Scientist: The target is the MSP domain of the uncharacterized Caenorhabditis elegans protein D2007.2: GVTVIPRVARFSIEGGLSTHTLMNHSDNRIAVKITCSDNNMYRVTPVYATVEPGQSLPLHIARITSDLIKRDRLCVNILEADGNKEAREIFKKNANTRAPASINMALEA
The starting antibody Fv is: VH: QITLKESGPTLVKPTQTLTLTCTFSGFSSRPSAFIISWIRQPPGKALEWLASILSTDQKYYNPSLKSRLTVTKDTSKNQVVLTMTNMDPVDTATYYCARVTNPGLDYWGQGTLVTVSS VL: DIQMTQSPSSLSTSVGDRVTITCRASQDLYSFLAWYQQKPGKAPKLLIYDASNLQSGVASRFSGSGSGTDFTFTISSLQPEDVATYFCQQNVGFTQTFGQGTKLEIK

A model of the two together, with the target as the first chain:
Amino acid sequence: GVTVIPRVARFSIEGGLSTHTLMNHSDNRIAVKITCSDNNMYRVTPVYATVEPGQSLPLHIARITSDLIKRDRLCVNILEADGNKEAREIFKKNANTRAPASINMALEA
Amino acid sequence: QITLKESGPTLVKPTQTLTLTCTFSGFSSRPSAFIISWIRQPPGKALEWLASILSTDQKYYNPSLKSRLTVTKDTSKNQVVLTMTNMDPVDTATYYCARVTNPGLDYWGQGTLVTVSS
Amino acid sequence: DIQMTQSPSSLSTSVGDRVTITCRASQDLYSFLAWYQQKPGKAPKLLIYDASNLQSGVASRFSGSGSGTDFTFTISSLQPEDVATYFCQQNVGFTQTFGQGTKLEIK
Repeated sequence: GVTVIPRVARFSIEGGLSTHTLMNHSDNRIAVKITCSDNNMYRVTPVYATVEPGQSLPLHIARITSDLIKRDRLCVNILEADGNKEAREIFKKNANTRAPASINMALEA
Repeated sequence: QITLKESGPTLVKPTQTLTLTCTFSGFSSRPSAFIISWIRQPPGKALEWLASILSTDQKYYNPSLKSRLTVTKDTSKNQVVLTMTNMDPVDTATYYCARVTNPGLDYWGQGTLVTVSS
Repeated sequence: DIQMTQSPSSLSTSVGDRVTITCRASQDLYSFLAWYQQKPGKAPKLLIYDASNLQSGVASRFSGSGSGTDFTFTISSLQPEDVATYFCQQNVGFTQTFGQGTKLEIK
């Protein structure tokens, strides 16, 4: 499996940075694509990545300064990675053929 | 097959330092990605989280006990070690290590009772 | 720091009865709450995760519901082997907080 911790990112209206860890517990190389409900408010790094079995990936979420208070979410989309292909390519090739596994994260200001 | 096992002394005198080792196995592949938590439970009482350590060496401590706790790992031995200083009779409890995933604490050790008395 | 309050602290009821246990959090947990069963002398066992999802191998008479700060754990028809203490646990951040437990007994 795959685990993300923590699954909640908390921010003030001043914005800032939240750091999270994605861990690949599985025996398979994975491709990750991170989508956000508000790409103007939040910047996520990385958006695409591959993670080897037993390895971890730091996720960084930055929020801009804004008085707008609302609930948002990130989705960590996961596919098994084929060979040495890049994550972006894997998600592009499988866009209509495989539903990725997902881990939902909450963004709060 | 996933297993965790706590080992260490079962009797400690007041003011002494407790050192417990969690040995785990059966996690997926090499090197293992893991999050391990230490949790204690005084007889007949609630569970209390003590500390967590990730395979990345990130560490988190219960704020009320932070000054007394140290958690470390030895990835090559599949071990996590908890150290708790200045033990007192109120620290008598069963101590567990458990694996953390997004579902929760999905695998636990059997626990080890640590008694603190003169 | 997130406080977790369970209700009731103990419960005695009959085989076949519906059991309901509640857990209230001091902060929004979204759905990131788990329920555990602990039998005497044993480590806790994960039953329900993310408020309502049944862990693999767990009997379907167990269920969970709720979101935000209020959560409910239900046993639809109590069986003799369900005698245990039940705990909720928040899984929101890096800290882990447990409810104080509900001791369930059969009359």
Where do they meet?

Colleague: On target strands and loops around I5, R7, V8 and M23. Numbering is sequential along each chain; antibody residues carry VH or VL, and unprefixed residues are the target's. VH I35 covers I5 and M23, VH N102 hydrogen-bonds to T3, V4 and R7, and VL D50 forms a salt bridge with R7. All structures and binding effects here are computed, not measured.

Scientist: What does VH N102->Q / VL F32->W / VL D50->Y do?

Colleague: It is predicted to be severely deleterious, so the start remains the incumbent. The mutations replace the hydrogen-bonding VH N102, the VL F32 ring against R7 and V8, and the acid paired with R7. No reliable pose emerges. Disturbing the surroundings of R7 may be responsible, but no mutation is isolated.

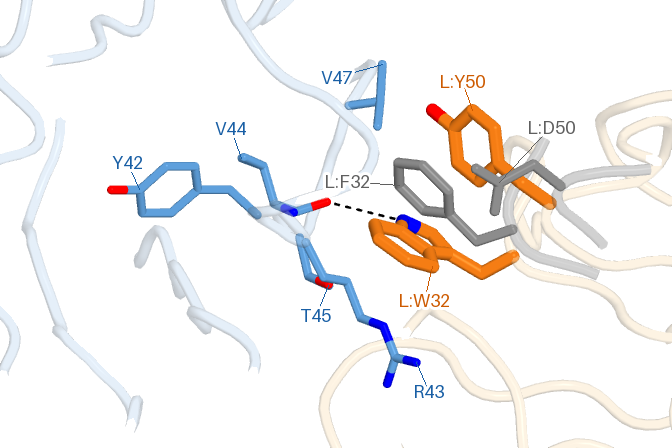
VL F32->W / VL D50->Y near target Y42, R43 and V44, with the old binder overlaid on the new pose, old side chains gray, new ones orange and target residues blue. These views use one predicted model apiece and draw its polar contacts as dashes; the text goes by what most predictions agree on, which may be fewer bonds.

Scientist: And VH F34->Y / VH L54->F / VL V92->A?

Colleague: That is predicted to be neutral and is not kept. VH 34 grazes M23 and H25 either way. VH F54 reaches beyond M23 to I5 and T21, while VL A92 trades packing against V8 for backbone hydrogen bonds with R7 and V8. Losses elsewhere, including VL F94's contact with I5, may offset these gains.

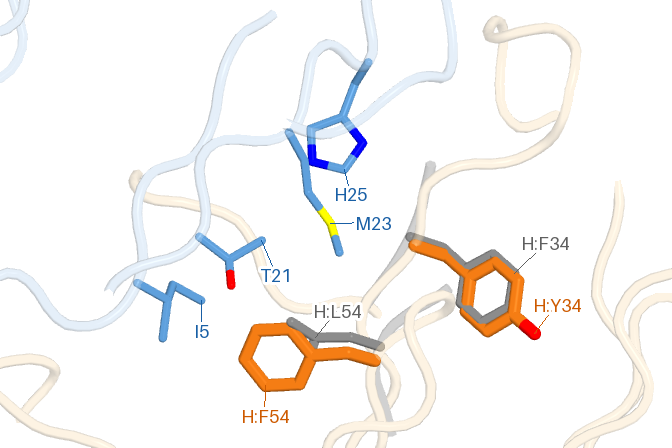
VH L54->F / VH F34->Y with target I5, T21, M23 and H25.

Scientist: What about VH L54->F alone?

Colleague: It is predicted to bind more tightly and becomes the incumbent. Leucine at this CDR-H2 position meets only M23, whereas phenylalanine spans I5, T21 and M23. The broad ring probably covers this largely nonpolar strand surface better.

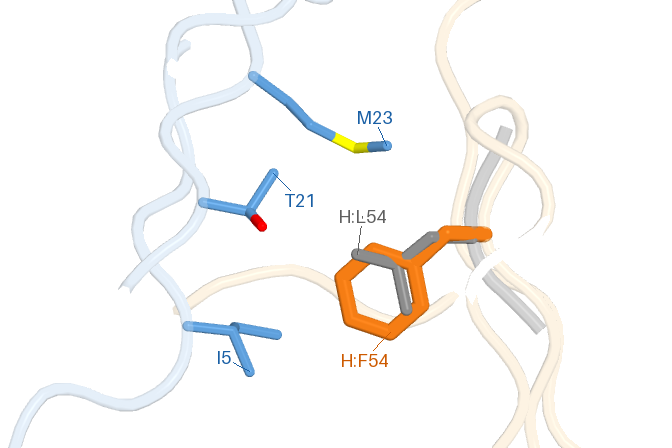
VH L54->F with target I5, T21 and M23.

Scientist: How does VH Q58->R / VL V92->A / VL F94->K fare?

Colleague: The calculation strongly disfavors it, and it is dropped. Previously VH Q58 hydrogen-bonds to T21, VL V92 touches V8, and VL F94 covers I5 and P6. The variant cannot be placed with confidence, so its contacts offer no explanation. Adding two positive charges against a site bearing several arginines is one possible cause.

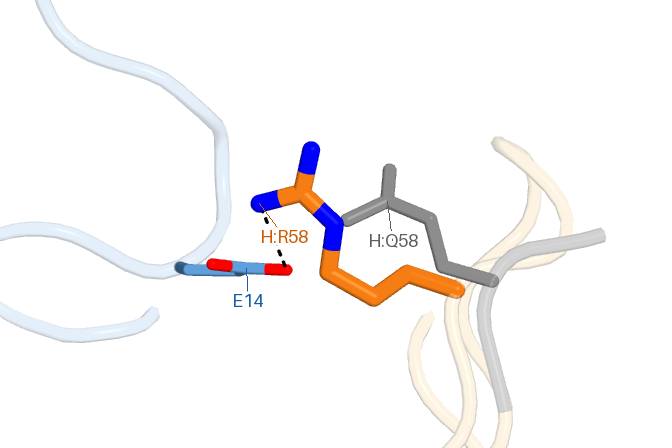
VH Q58->R with target E14, the old binder overlaid on the new pose.

Scientist: What happens with VH R30->K / VL S31->E?

Colleague: The modelled interaction gets stronger, and both mutations are kept. In CDR-L1, a serine with no stable partner becomes a glutamate that forms a salt bridge with R73. VH 30 merely loses a faint contact with P53. The new charge pair is the likelier contributor, though it is not tested alone.

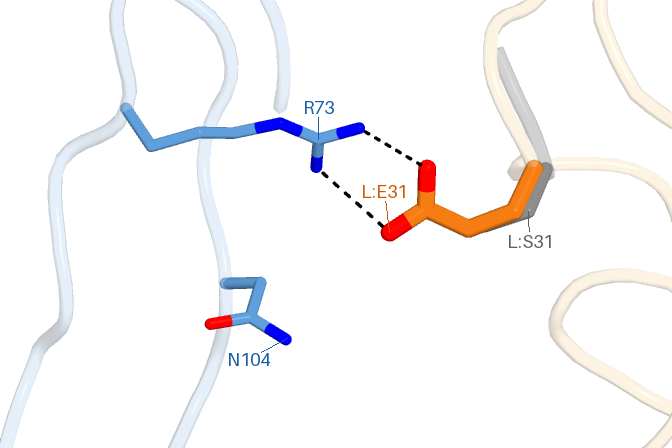
VL S31->E with target R73 and N104.

Scientist: And VH T101->N / VL Q27->D?

Colleague: This variant is predicted to bind more weakly, so the incumbent stays. VL D27 turns a marginal contact with R10 into a salt bridge, and VH N101 skims G1 and V2 as well as T3 and H25. However, neighbouring VH N102 loses its packing against T3 and its bond to the V4 backbone. Unsettling CDR-H3 may cost more than the bridge returns.

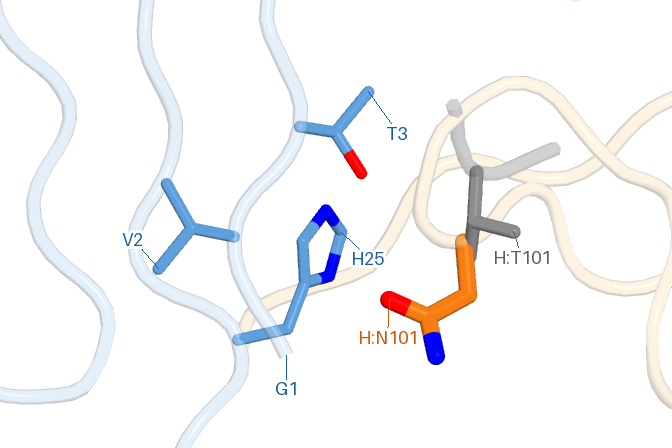
VH T101->N with target G1, V2, T3 and H25.

Scientist: What does VH F34->Y / VL V92->A do on this incumbent?

Colleague: It is slightly favored by the calculation and carried forward. VH 34 still only brushes M23. In CDR-L3, VL A92 gives up side-chain contact with V8 but retains the backbone bonds to R7 and V8, while VL D28 gains a backbone bond to R10. A smaller residue may let the light chain settle. The same pair brings no predicted gain earlier, alongside VH L54->F, so context seems to matter.

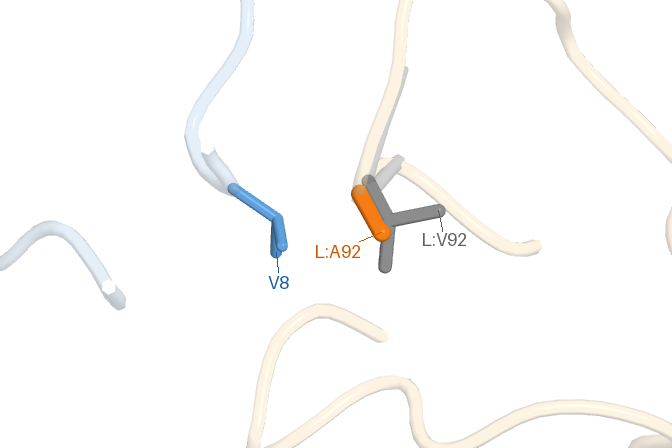
VL V92->A with target V8.

Scientist: How about VL L29->I / VL G93->D?

Colleague: Predicted binding is essentially unchanged, and neither is adopted. VL 29 has no lasting target contact in either form. VL D93 forms a salt bridge with R10 where glycine only grazes I5 and P6, but VL F94 comes away from P6, perhaps cancelling the benefit.

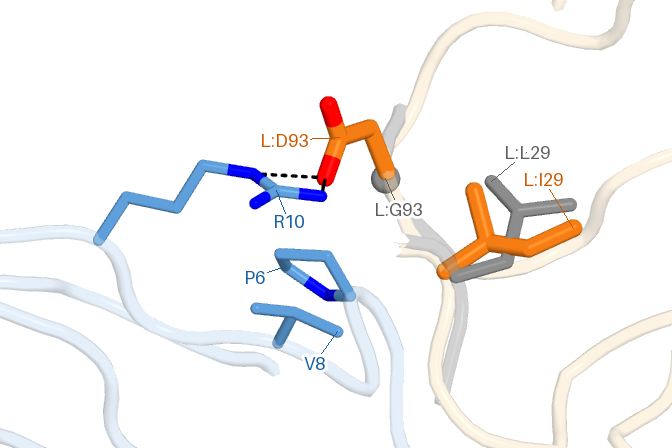
VL G93->D / VL L29->I with target P6, V8 and R10.

Scientist: And VH Y60->H / VH P103->R / VL F94->T?

Colleague: The set is predicted to be slightly beneficial, giving a new incumbent. Neither VH position steadily engages the target before or after, and VL T94 rests against P6 as phenylalanine does. VH N102 gains hydrogen bonds to V2 and R7 while losing packing against V4. Replacing the adjacent proline may free its backbone, but the credit cannot be divided.

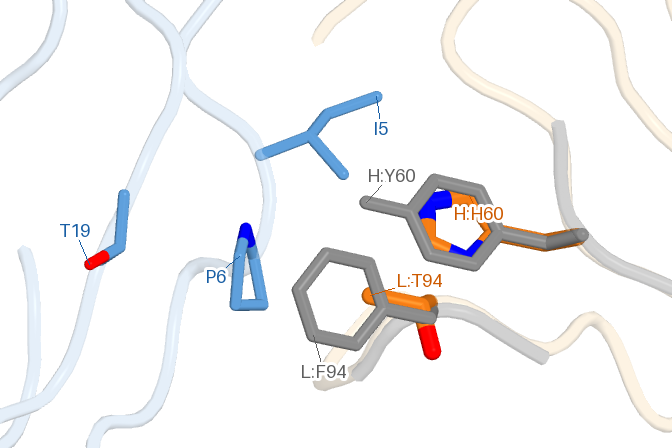
VL F94->T / VH Y60->H with target I5, P6 and T19.

Scientist: What comes of VH Y34->H / VL Y30->F?

Colleague: The calculation finds little difference, so the incumbent stands. VH H34 makes fuller contact with H25. VL F30 loses the hydroxyl's bond to E108 but still lies against V8, R71, A106 and E108, suggesting that the ring does most of the work there.

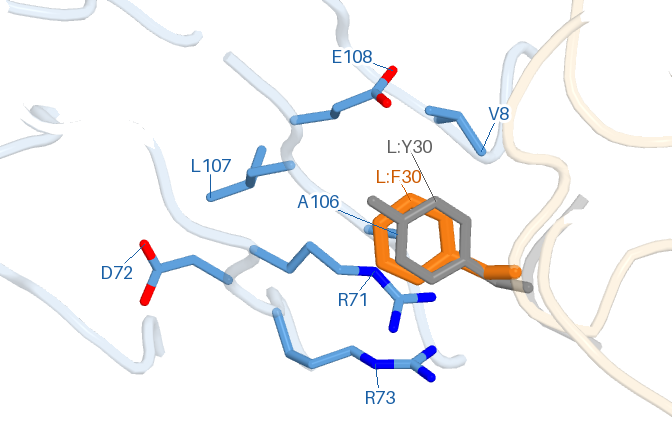
VL Y30->F with target residues including V8, R71, A106 and E108.

Scientist: What about VH P31->N / VH N102->Q / VH R103->Y?

Colleague: It is predicted to be neutral and is set aside. VH N31 hydrogen-bonds to S26 and D27 and sits against P53 and G54, which proline only skims. VH Q102 keeps contact with T3 and I103 but loses the bonds to the V2 and V4 backbone, and VH 103 stays unengaged. Gains in CDR-H1 may compensate for an amide that reaches too far.

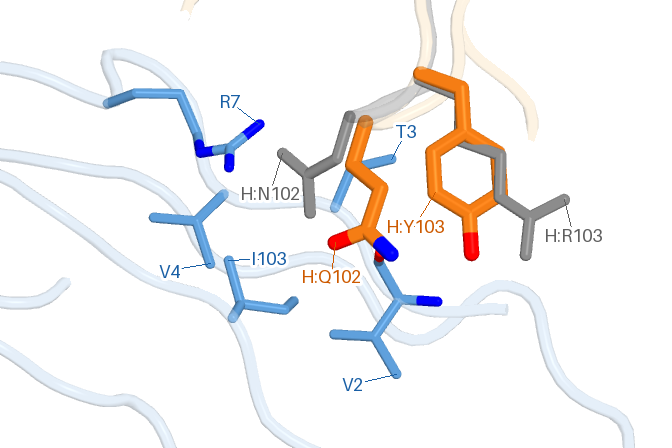
VH N102->Q / VH R103->Y with target V2, T3, V4, R7 and I103.

Scientist: And VH H60->Y / VL T94->K?

Colleague: The modelled interaction stays about level, and the incumbent is retained. VH Y60 adds only a glancing contact with I5, and lysine meets P6 as threonine does, presumably through its aliphatic stem. Lysine at VL 94 is therefore compatible with a pose in this background.

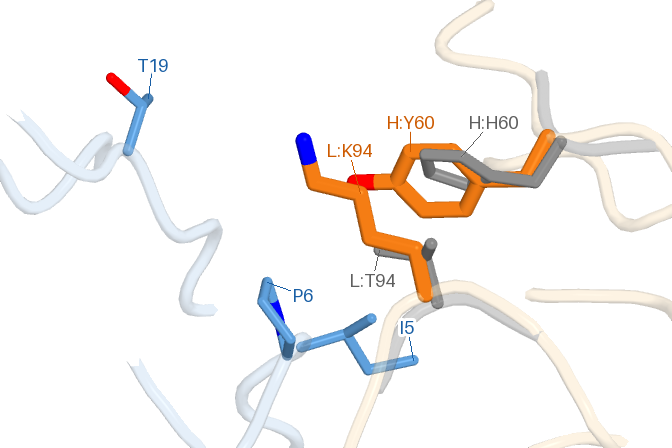
VL T94->K / VH H60->Y with target I5, P6 and T19.

Scientist: How does VH K30->R / VH Q58->R turn out?

Colleague: It is predicted to be deleterious and is discarded. VH R30 lies against D27 and P53, where lysine only brushes P53, and VH R58 keeps glutamine's bond to T21. VL Y30 loses its bond to E108, but that also happens in neutral variants. The contacts do not explain this result.

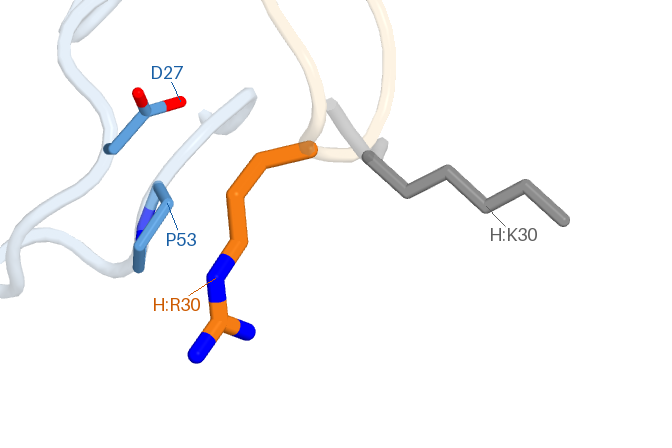
VH K30->R with target D27 and P53.

Scientist: What does VL A92->I / VL T94->F do?

Colleague: The modelled interaction gets much weaker, so neither is kept. VL I92 retains the backbone bonds and adds packing against V8, and VL F94 reaches I5 as well as P6. Yet VH F54 loses I5 and M23, and VH N102 loses its bond to V2. Since earlier incumbents accommodate VL F94, the bulkier isoleucine is the likelier cause, perhaps by shifting the whole Fv.

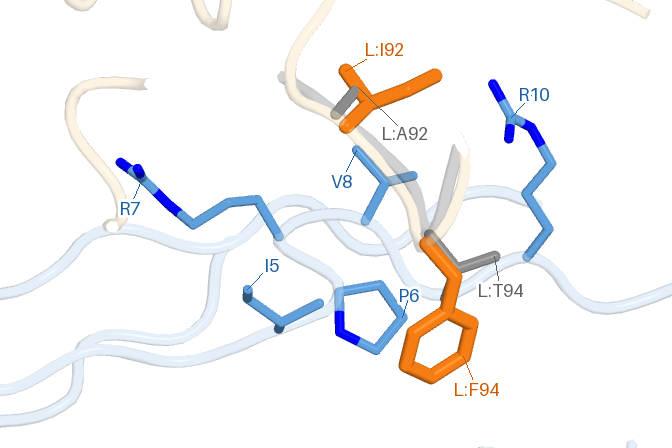
VL A92->I / VL T94->F with target I5, P6, R7, V8 and R10.

Scientist: Which design is best overall?

Colleague: The incumbent carrying VH R30->K / VH F34->Y / VH L54->F / VH Y60->H / VH P103->R / VL S31->E / VL V92->A / VL F94->T. It is predicted to bind far more tightly than the start, with a confidently modelled interface.
Its sequence is: VH: QITLKESGPTLVKPTQTLTLTCTFSGFSSKPSAYIISWIRQPPGKALEWLASIFSTDQKHYNPSLKSRLTVTKDTSKNQVVLTMTNMDPVDTATYYCARVTNRGLDYWGQGTLVTVSS VL: DIQMTQSPSSLSTSVGDRVTITCRASQDLYEFLAWYQQKPGKAPKLLIYDASNLQSGVASRFSGSGSGTDFTFTISSLQPEDVATYFCQQNAGTTQTFGQGTKLEIK

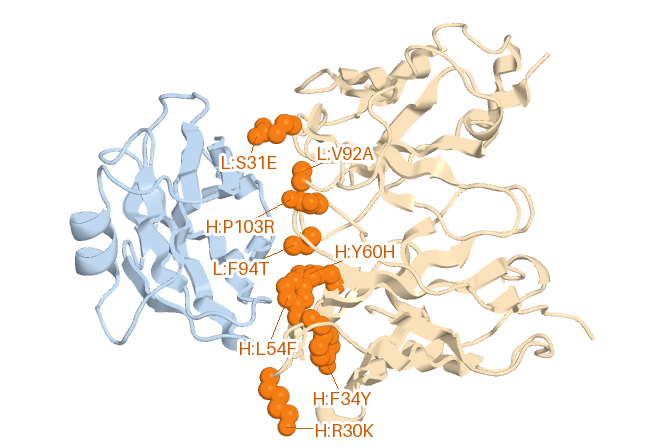
The final complex, with the target pale blue, the binder pale orange and side chains that differ from the start as orange spheres.

Scientist: So what does this target want from a binder?

Colleague: The predictions most clearly favor phenylalanine at VH 54 over I5, T21 and M23. With less direct evidence, they favor acids at VL 31 and VL 50 facing R73 and R7, aromatic rings at VL 30 and VL 32 around V8, asparagine at VH 102 bonding to the target backbone, and a small VL 92 whose backbone pairs with R7 and V8. VL 94 accepts varied side chains against P6.

They disfavor combinations that enlarge VL 92, put arginine at VH 58, or replace the partners of R7 together. Salt bridges to R10 come with no net predicted gain, so a new contact seems worth having only if the established ones survive it.